Target: WYL domain-containing protein from Bacteroidota, sequence: MPFNKEASIRYMIIDSCLTDRYKPFPSIFDLMEKCEVRLGKQFSVSTIQKDIKAMKEDEELGYMAPIRYSRSEDGYYYADENYTIKKVPLNSDEIESLEFAAGIL
Starting binder, an antibody Fv, with VH and VL each numbered sequentially from its own first residue: VH: QVQLQESGPGLVEPSGTLSLTCAVSGGSITEEDSMTWVRQTPGTGLEWIGEIFYDGKANYNPSLKSRVTISVDKSKNQFSLKLSSVIAADTAAYYCARFIFPELFTFYWGQGTLVTVSS VL: DIQMTQSPSSLSASVGDRVSITCRASQNIYDLLNWYQQKPGKAPKLLINAATNLQSGVPSRVSGSGSGTDFTLTISSLQSEDFATYYCQQLKSTPFTFGQGTKVEIK

Co-folded model of the target and the binder:
Amino acid sequence: MPFNKEASIRYMIIDSCLTDRYKPFPSIFDLMEKCEVRLGKQFSVSTIQKDIKAMKEDEELGYMAPIRYSRSEDGYYYADENYTIKKVPLNSDEIESLEFAAGIL
Amino acid sequence: QVQLQESGPGLVEPSGTLSLTCAVSGGSITEEDSMTWVRQTPGTGLEWIGEIFYDGKANYNPSLKSRVTISVDKSKNQFSLKLSSVIAADTAAYYCARFIFPELFTFYWGQGTLVTVSS
Amino acid sequence: DIQMTQSPSSLSASVGDRVSITCRASQNIYDLLNWYQQKPGKAPKLLINAATNLQSGVPSRVSGSGSGTDFTLTISSLQSEDFATYYCQQLKSTPFTFGQGTKVEIK
């Protein structure tokens, strides 16, 4: 799969929302808003849904993130509360570039 | 794969309680589900009544909230609707539905059952 | 509550006609809108979810467009099986309200 820098930045933003202990269960709208603020453009519900599916299921990305959805909380969470995609191996330059671009260091 | 079937009395007296059950087959209720009731009349069209979640929390249409209760029985894989103090305007086709958001964004509908409020 | 205003309430058309049905939401619902077809005595059948996504088994002559507050369902060449009532439904927030419906009748 070719590297998509914009999607990779969205994955980092989503991860930052899912690991935020002060704002549990971010909704699809919370994720869309955070991506819009950080990247300066609007994203559709469908785009963010595809990002979450890729983080969960895309074997080439390798995250295989334990993202679950609670309908009663109307929000997403990691089933493993200690999980972050930052623990998945990337070279140090890729990690630094994505974190700088996402504004989440 | 998951199928829904409404059951209950088709005739209810005015001021009585409308009581329906939806049986879920082909799968289990999960935390991703909203188990939903919708009704339809020629005069009011389609009206969302309310929903219940796996954990027992429920949301109701404000227009009906004082008269409606939705409950879930996980051991029977069923959920139910009670509408109290019924009037003729509550005569409608009643549908149960399974709403899956955000992944499918879809209502899976039961076949519907007509309930008439009449003496 | 989010009000859904659907128009027209009915229309008459012939096989082969292009028809369009609109829904307007009272506030931004993003792309969170479903379109349904309903025939007498049946439950509504989902045609399109999320404004534009055609459901499996729905013919390609059916399409959806729009986002925000204004949405359109289009049937590019009407067929005999398309004579039905069509509904939109917003899925942004509860109560998940429906449009009033559009009855498509044979001319």
């Amino acid at each position: 799969m070719p590297f998509n820098k914009e999607a990779s930045i969205r994955y980092m933003i989503i991860d930052s929302c899912l690991t935020d202990r002060y704002k549990p269960f971010p909704s699809i709208f919370d994720l869309m808003e955070k991506c819009e603020v950080r990247l300066g453009k609007q994203f559709s519900v469908s785009t963010i849904q595809k990002d979450i599916k890729a983080m969960k299921e895309d074997e080439e990305l390798g995250y295989m993130a334990p993202i679950r959805y609670s309908r009663s909380e109307d929000g997403y969470y990691y089933a493993d509360e200690n999980y972050t995609i930052k623990k998945v191996p990337l070279n140090s330059d890729e990690i630094e570039s994505l974190e700088f671009a996402a504004g989440i260091l | 794969q998951v199928q829904l079937q409404e059951s209950g009395p088709g005739l209810v007296e005015p001021s009585g309680t409308l009581s329906l059950t939806c049986a879920v087959s082909g799968g289990s209720i999960t935390e991703e589900d909203s188990m939903t009731w919708v009704r339809q009349t020629p005069g009011t069209g389609l009206e969302w009544i309310g929903e219940i979640f796996y954990d027992g929390k429920a949301n109701y249409n404000p227009s009906l909230k004082s008269r409606v209760t939705i409950s879930v029985d996980k051991s029977k894989n069923q959920f139910s609707l009670k509408l109290s103090s019924v009037i003729a305007a509550d005569t409608a086709a009643y549908y149960c539905a399974r709403f899956i958001f955000p992944e499918l964004f879809t209502f899976y509908w039961g076949q519907g059952t007509l309930v008439t409020v009449s003496s | 509550d989010i009000q859904m205003t659907q128009s027209p309430s009915s229309l008459s058309a012939s096989v082969g006609d292009r028809v369009s049905i609109t829904c307007r939401a009272s506030q931004n619902i993003y792309d969170l809108l479903n379109w349904y077809q309903q025939k007498p005595g049946k439950a509504p059948k989902l045609l399109i979810n999320a404004a534009t996504n055609l459901q499996s088994g729905v013919p390609s002559r059916v399409s959806g467009s729009g986002s925000g507050t204004d949405f359109t369902l289009t049937i590019s060449s009407l067929q005999s099986e398309d004579f039905a009532t069509y509904y939109c439904q917003q899925l942004k927030s509860t109560p998940f309200t429906f449009g009033q419906g559009t009855k498509v009748e044979i001319k």

Nobody has made or tested any binder described here; the structures are computed, and every effect on binding is a prediction.

## Trial 1: VH P102E

Does P102E, a swap in the CDR-H3 loop of VH, make this binder a weaker binder of the target?

Prediction: No, a stronger one. In the starting design, VH Pro102 lies against target Tyr69, and its backbone hydrogen-bonds to target Gln49. Glu102 gives up that backbone bond but keeps Tyr69, and it adds both packing and a hydrogen bond with target Tyr76. Nearby, VH Phe101 takes over a backbone hydrogen bond to Gln49, while VH Phe99 now packs on target Arg71 and VH Leu104 on target Ser46. A likely reason for the gain is that Glu, unlike Pro, has a polar side chain that can bond with a tyrosine. The running best now carries Glu102.

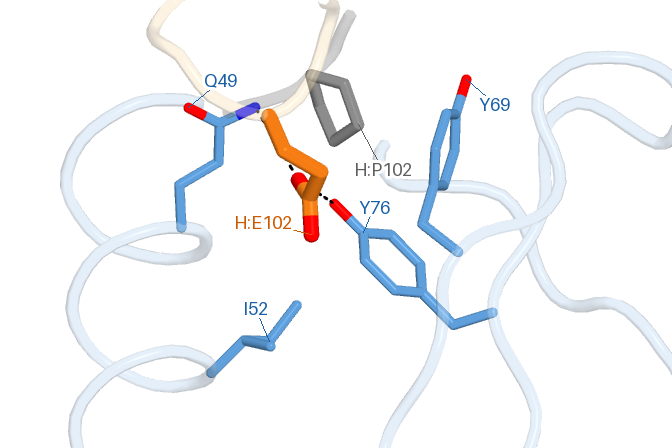
Close-up of VH P102E, with the old side chain in gray, the new one in orange and target residues Gln49, Ile52, Tyr69 and Tyr76 in blue. The close-ups each come from a single predicted structure, whose polar contacts are dashed; a bond that most other predictions lack is treated as absent in the text.

## Trial 2: VH K57N

Consider K57N, in CDR-H2 of VH. Does it raise, lower, or preserve binding to the target?

Prediction: Preserves it. In the running best, VH Lys57 only grazes target Glu73, despite their opposite charges. Asn57 has no positive charge and settles into no lasting contact with the target. Since there is so little contact to lose, it is probably no surprise that the swap costs nothing in the prediction. The running best keeps Lys57.

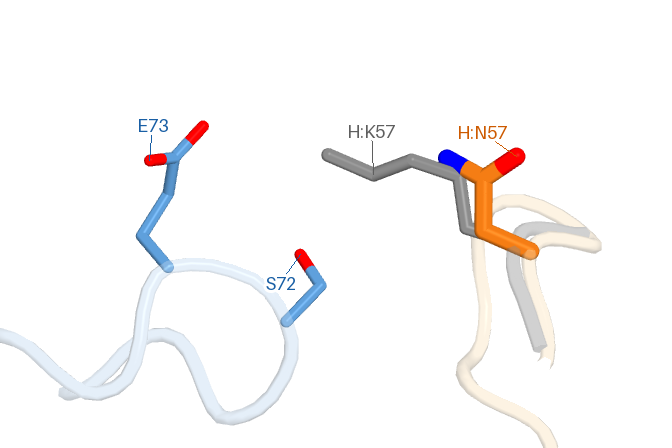
Close-up of VH K57N, with target residues Ser72 and Glu73.

## Trial 3: VH F99R and E102V

I hope you don't mind my asking, but does the pair F99R and E102V, both in CDR-H3 of VH, reduce how well the binder holds onto the target?

Prediction: Yes, the hold is reduced, and by a large margin. Before the swaps, VH Phe99 packs on target Arg71, and VH Glu102 packs on target Tyr69 and Tyr76 with a hydrogen bond to Tyr76. The mutant has no reliably modelled pose, so its new contacts can't be read. One plausible problem is that Arg99 brings a positive charge to a place where Phe99 met the positively charged Arg71. Val102 also lacks the polar group of Glu, and the pair can't be separated here. Both swaps are dropped.

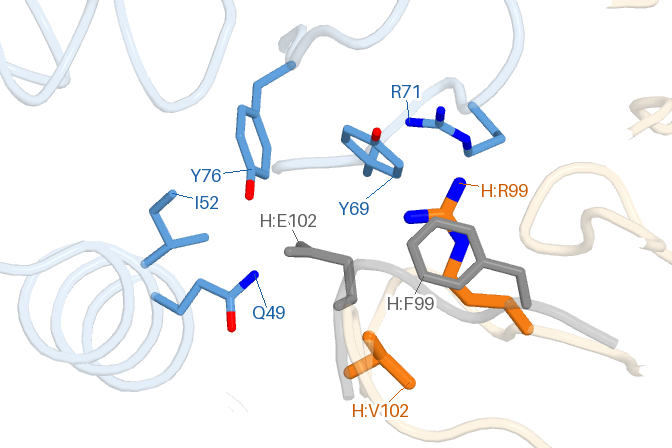
Close-up of VH F99R and E102V, the variant laid onto the earlier design's pose, with target residues Gln49, Ile52, Tyr69, Arg71 and Tyr76.

## Trial 4: VH D33I and VL K92R

Describe how the variant with D33I, in CDR-H1 of VH, and K92R, in CDR-L3 of VL, binds the target compared with the running best.

Prediction: It binds more tightly than the reference. The contacts give little clue why. VH Asp33 is only marginally in touch with target Arg71, and Ile33 is no closer. VL Lys92 packs on target Phe29, and Arg92 does the same. Lys and Arg are both long and positively charged, so that swap is a conservative one, but the gain belongs to the pair and can't be assigned to either member. The running best now carries VH Ile33 and VL Arg92 as well as VH Glu102.

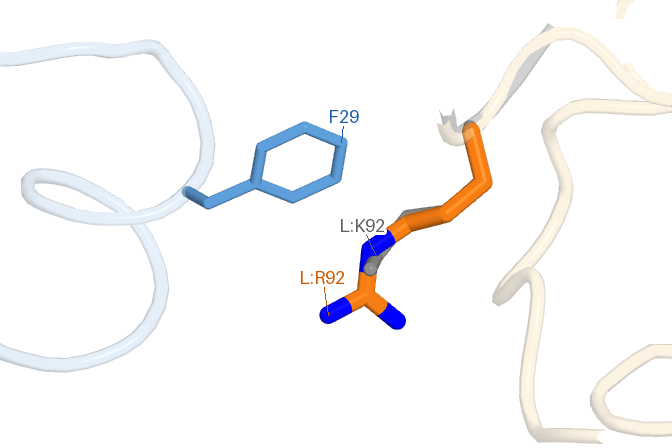
Close-up of VL K92R, with target residue Phe29.

## Trial 5: VH F99Y

Does F99Y, in CDR-H3 of VH, make this binder a weaker binder of the target?

Prediction: No, binding is unchanged. VH Phe99 packs on target Arg71, and Tyr99 packs there too. Elsewhere, VH Glu102 loses its packing on target Tyr76, with no predicted penalty overall. The simplest inference is that an aromatic ring is what matters at position 99, and Tyr supplies one as Phe does. The running best keeps Phe99.

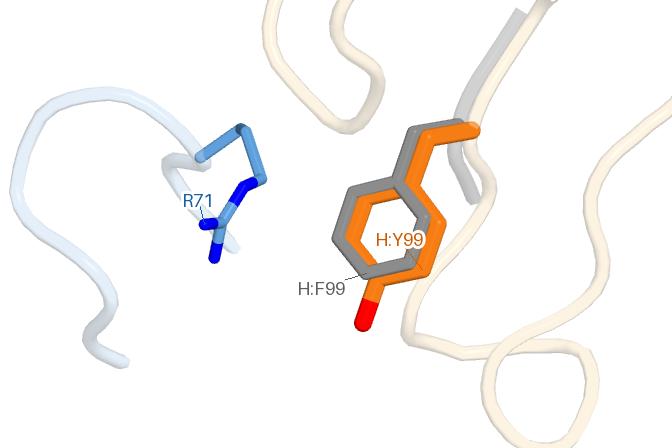
Close-up of VH F99Y, with target residue Arg71.

## Trial 6: VH E32D

Consider E32D, in CDR-H1 of VH. Does it raise, lower, or preserve binding to the target?

Prediction: Preserves it. VH Glu32 packs on target Tyr69, and the shorter Asp32 still reaches it. The two side chains carry the same negative charge and differ only in length, which probably explains why the swap is so quiet. The running best keeps Glu32.

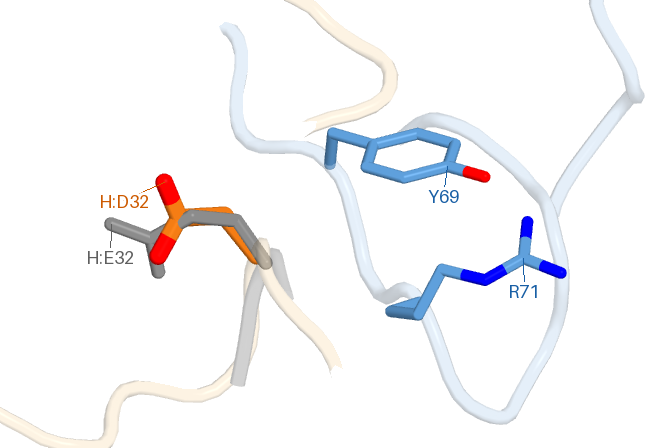
Close-up of VH E32D, with target residues Tyr69 and Arg71.

## Trial 7: VL Y30R

I hope you don't mind my asking, but does Y30R, in CDR-L1 of VL, reduce how well the binder holds onto the target?

Prediction: No, the hold is unaffected. VL Tyr30 packs on target Phe29 and Met32. Arg30 keeps both neighbors and adds a salt bridge with target Glu36, while VH Glu102 loses its packing on target Tyr76. The new pairing of opposite charges might be expected to help, yet no net gain is predicted; perhaps it merely makes up for the lost aromatic ring. The running best keeps Tyr30.

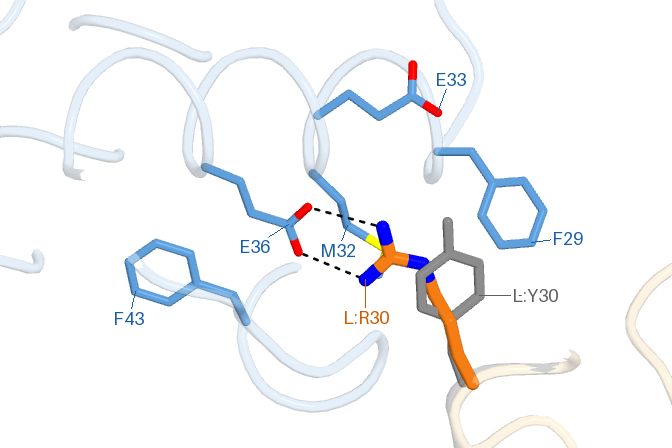
Close-up of VL Y30R, with target residues Phe29, Met32, Glu33, Glu36 and Phe43.

## Trial 8: VH F99N

Describe how the F99N variant, changed in CDR-H3 of VH, binds the target compared with the running best.

Prediction: It binds far more weakly than the reference. VH Phe99 packs on target Arg71; Asn99 has no lasting contact. The loop's other contacts shift as well. VH Glu102 gains a salt bridge with target Lys56 but leaves Tyr76, VH Phe105 leaves target Val45, and VH Ser34 leaves Arg71. The likely reason is that Asn is small and polar and can't replace the broad ring that Phe, or Tyr, lays on Arg71. The running best keeps Phe99.

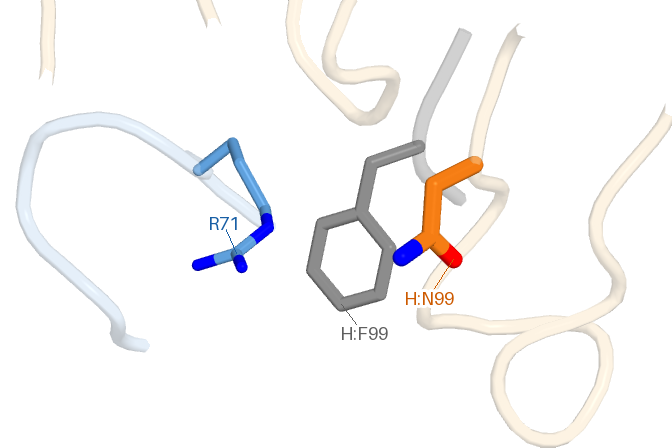
Close-up of VH F99N, with target residue Arg71.

## Trial 9: VH E102L and VL D31V

Does the pair E102L, in CDR-H3 of VH, and D31V, in CDR-L1 of VL, make this binder a weaker binder of the target?

Prediction: Yes, much weaker. VH Leu102 still packs on target Tyr69 and Tyr76, as Glu102 does. The clearer loss is in VL, where the Asp31 side chain hydrogen-bonds to the backbone of target Val45 and Ser46 and to the Ser46 side chain. Val31 keeps no steady contact, and VL Tyr30 and Leu32 lose some of their packing, on Met32 and Val45. Val has no polar group with which to form those bonds, so D31V may account for much of the drop, but the pair leaves this unproven. Both swaps are dropped.

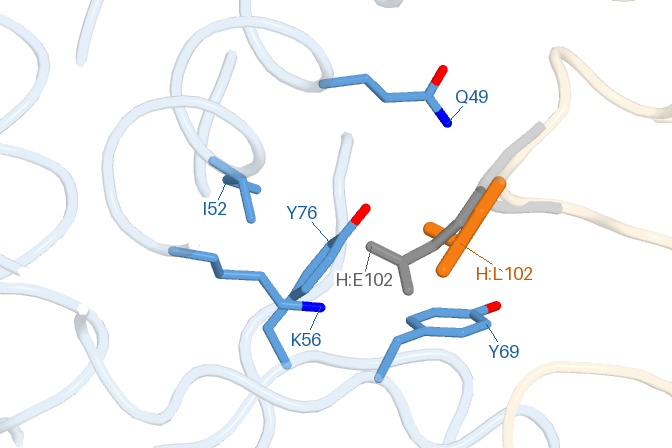
Close-up of VH E102L, with target residues Gln49, Ile52, Lys56, Tyr69 and Tyr76.

## Trial 10: VH F101V

Consider F101V, in CDR-H3 of VH. Does it raise, lower, or preserve binding to the target?

Prediction: Raises it. VH Phe101 packs on target Ile28 and Tyr69, and its backbone hydrogen-bonds to Gln49. Val101 keeps the backbone bond and Tyr69, gives up Ile28 and gains Arg71. Two neighbors also move in: VH Phe105 now packs on Ile28 and VH Leu104 on Val45. Perhaps the smaller side chain leaves room for them. The running best now carries Val101.

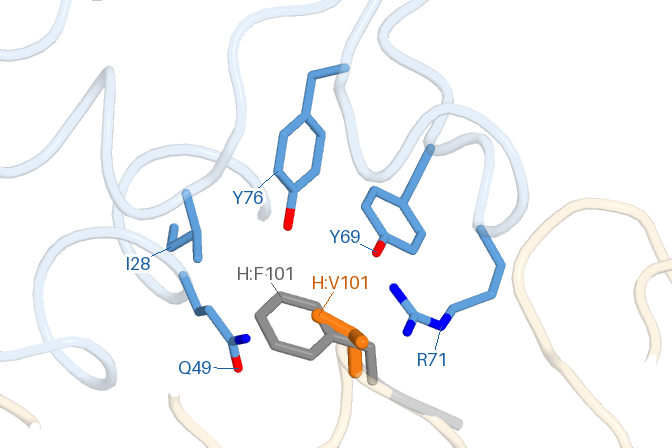
Close-up of VH F101V, with target residues Ile28, Gln49, Tyr69, Arg71 and Tyr76.

## Trial 11: VH E32D and M35W

I hope you don't mind my asking, but does the pair E32D and M35W, both in CDR-H1 of VH, reduce how well the binder holds onto the target?

Prediction: Yes, the hold is greatly reduced. VH Asp32 gains hydrogen bonds to target Ser70, Arg71 and Ser72, but VH Glu31 loses its own bonds to Arg71 and Tyr77 and its packing on Ser70. Position 35 has no steady target contact with either Met or Trp. Because E32D alone is neutral in an earlier background, M35W is the likelier culprit, perhaps because bulky Trp disturbs the loop from behind. Both swaps are dropped.

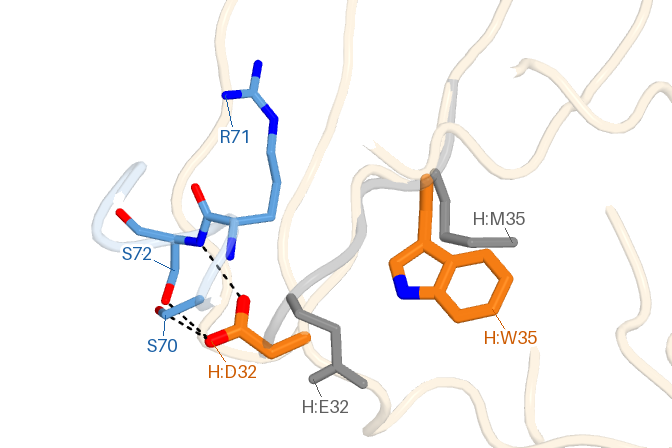
Close-up of VH E32D and M35W, the old binder laid onto the new pose, with target residues Ser70, Arg71 and Ser72.

## Trial 12: VH E31D and E32D

Describe how the variant with E31D and E32D, both in CDR-H1 of VH, binds the target compared with the running best.

Prediction: It binds just as the reference does. VH Glu31 packs on target Ser70 and Tyr77, hydrogen-bonds to Tyr77, and shares a backbone-to-backbone hydrogen bond with Arg71. Asp31 keeps only that last bond, while Asp32 stays packed on Tyr69. Both swaps preserve negative charge, which may be why the lost contacts cost so little. The running best keeps both Glu residues.

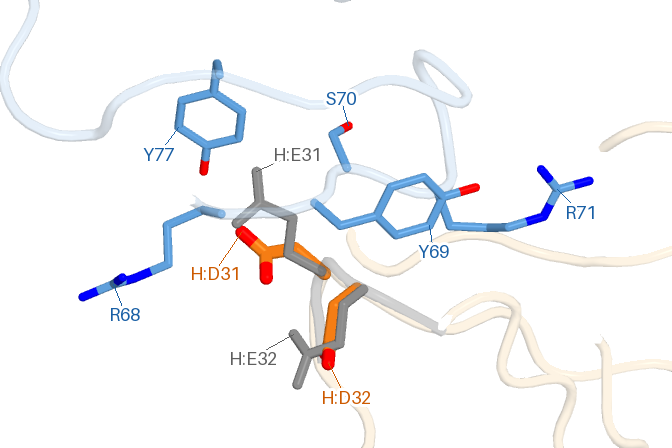
Close-up of VH E31D and E32D, with target residues Arg68, Tyr69, Ser70, Arg71 and Tyr77.

## Trial 13: VH S34Q

Does S34Q, in CDR-H1 of VH, make this binder a weaker binder of the target?

Prediction: Yes, far weaker. VH Ser34 packs on target Arg71, whereas Gln34 hardly meets it. VH Glu31 loses its contacts with Ser70, Arg71 and Tyr77. New bonds to Arg71 from VH Glu32 and Glu102 don't rescue the prediction. Gln is much larger than Ser, and its bulk probably displaces the loop. The running best keeps Ser34.

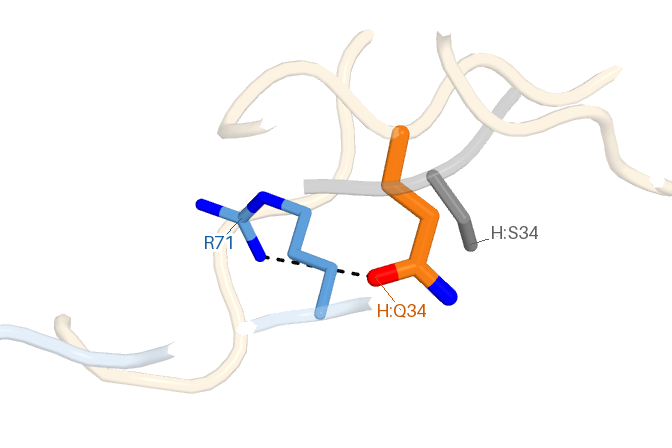
Close-up of VH S34Q, with target residue Arg71.

## Trial 14: VH E31H and V101I

Consider the pair E31H, in CDR-H1 of VH, and V101I, in CDR-H3 of VH. Does it raise, lower, or preserve binding to the target?

Prediction: Lowers it, by a wide margin. VH His31 keeps the backbone bond with target Arg71 but loses Ser70 and Tyr77. Those same losses are harmless with Asp31, so they don't explain the drop by themselves. One difference is that His lacks the negative charge of Glu and Asp. VH Ile101 keeps all of Val101's contacts, yet its share of the blame stays open. Both swaps are dropped.

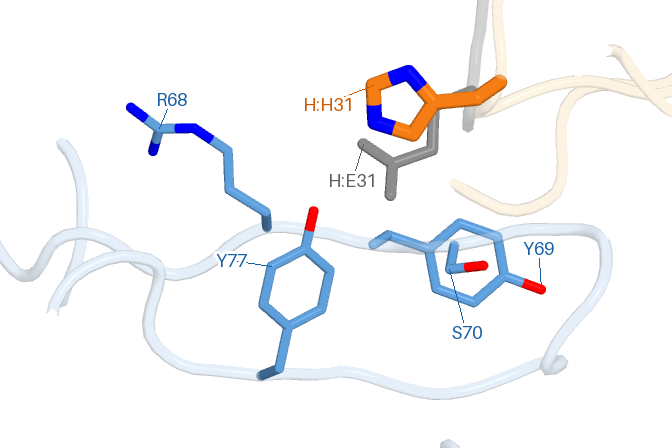
Close-up of VH E31H, with target residues Arg68, Tyr69, Ser70 and Tyr77.

## Trial 15: VH G56E

I hope you don't mind my asking, but does G56E, in CDR-H2 of VH, reduce how well the binder holds onto the target?

Prediction: No, the hold is unaffected. Neither VH Gly56 nor Glu56 makes steady contact with the target, so the added charge probably has no partner to act on. VH Phe105 gains packing on target Phe29, without a predicted benefit. The running best keeps Gly56.

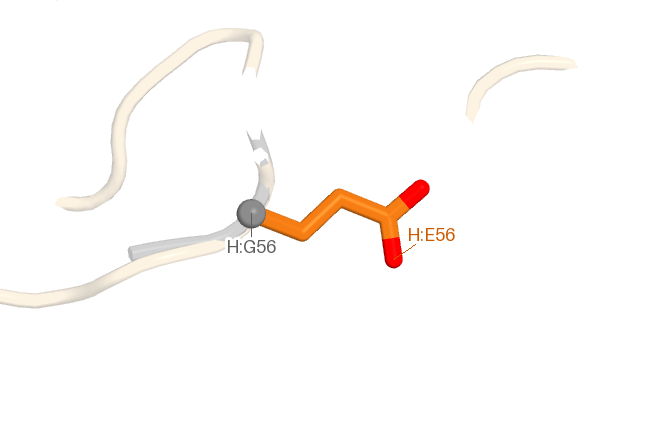
Close-up of VH G56E, with no target residue near enough to be drawn.

## Trial 16: VH D55N

Describe how the D55N variant, changed in CDR-H2 of VH, binds the target compared with the running best.

Prediction: It binds just as the reference does. VH Asp55 sits at the margin of target Ser72, and Asn55 touches it just as lightly. The two side chains are close in size and both polar, and losing the charge seems to matter little at so slight a contact. The running best keeps Asp55.

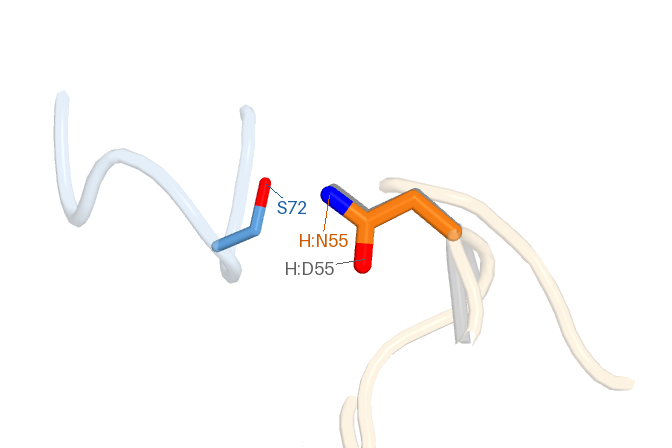
Close-up of VH D55N, with target residue Ser72.

## Trial 17: VH S34E

Does S34E, in CDR-H1 of VH, make this binder a weaker binder of the target?

Prediction: Yes, far weaker. VH Glu34 still packs on target Arg71 and even adds a salt bridge to it. Meanwhile VH Glu31 loses its packing on Ser70 and Tyr77, and VH Glu32 leaves Tyr69. As with Gln34, a side chain much larger than Ser probably pushes the loop out of place, and the new salt bridge doesn't make up for it. The running best keeps Ser34.

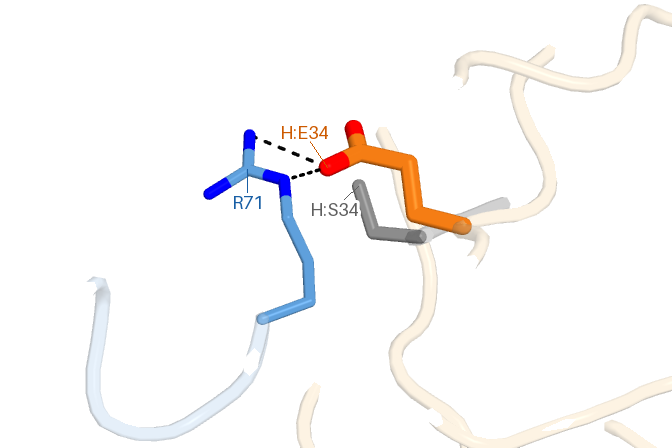
Close-up of VH S34E, with target residue Arg71.

## The final design

The overall best is the running best set by F101V. It differs from the start by P102E, D33I and F101V in VH and K92R in VL, and it is predicted to bind far more strongly than the start.

Final VH and VL: VH: QVQLQESGPGLVEPSGTLSLTCAVSGGSITEEISMTWVRQTPGTGLEWIGEIFYDGKANYNPSLKSRVTISVDKSKNQFSLKLSSVIAADTAAYYCARFIVEELFTFYWGQGTLVTVSS VL: DIQMTQSPSSLSASVGDRVSITCRASQNIYDLLNWYQQKPGKAPKLLINAATNLQSGVPSRVSGSGSGTDFTLTISSLQSEDFATYYCQQLRSTPFTFGQGTKVEIK

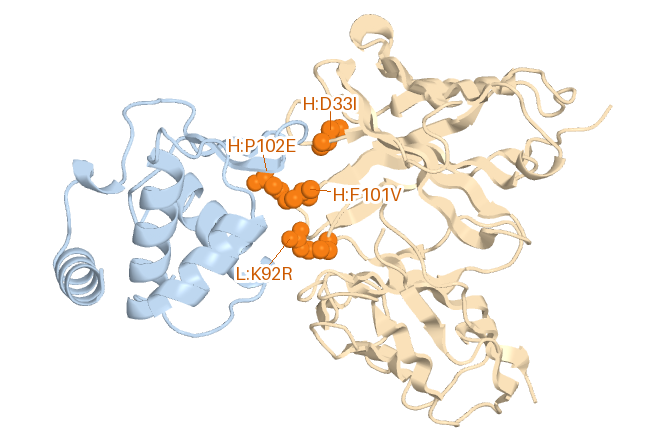
The whole final complex, with the target in pale blue, the binder in pale orange and the side chains that differ from the start as orange spheres.

## What this target wants from a binder

The predictions favor a binder built around target Arg71 and the tyrosines beside it. At VH 99, they favor an aromatic side chain: Phe and Tyr do equally well, Asn fails badly, and Arg falls in a pair. At VH 101, Val is preferred to Phe, while Ile remains unresolved. At VH 102, Glu improves on Pro beside Tyr69 and Tyr76; Val and Leu appear only in losing pairs, so their own effects are uncertain.

In CDR-H1, the predictions favor acidic side chains at VH 31 and 32, where Asp can stand in for Glu, and a small Ser at VH 34, where both Gln and Glu are costly. Trp at VH 35 is best avoided, though it was tried only alongside E32D. VH Glu51, never varied, forms a salt bridge with Arg71 and is sensibly kept.

On the VL side, the target offers Phe29, Met32 and Val45. Tyr or Arg suits VL 30, and a long, positively charged side chain suits VL 92, although the gain seen with Arg92 is shared with VH Ile33. VL Asp31 hydrogen-bonds to the target's backbone and looks worth keeping, with the caution that Val31 was tried only in a pair.

VH 55, 56 and 57 lie at the edge, and the swaps tried there change nothing in the predictions. The broader lesson is that a new contact, even a salt bridge, isn't predicted to help when it disturbs the contacts around it.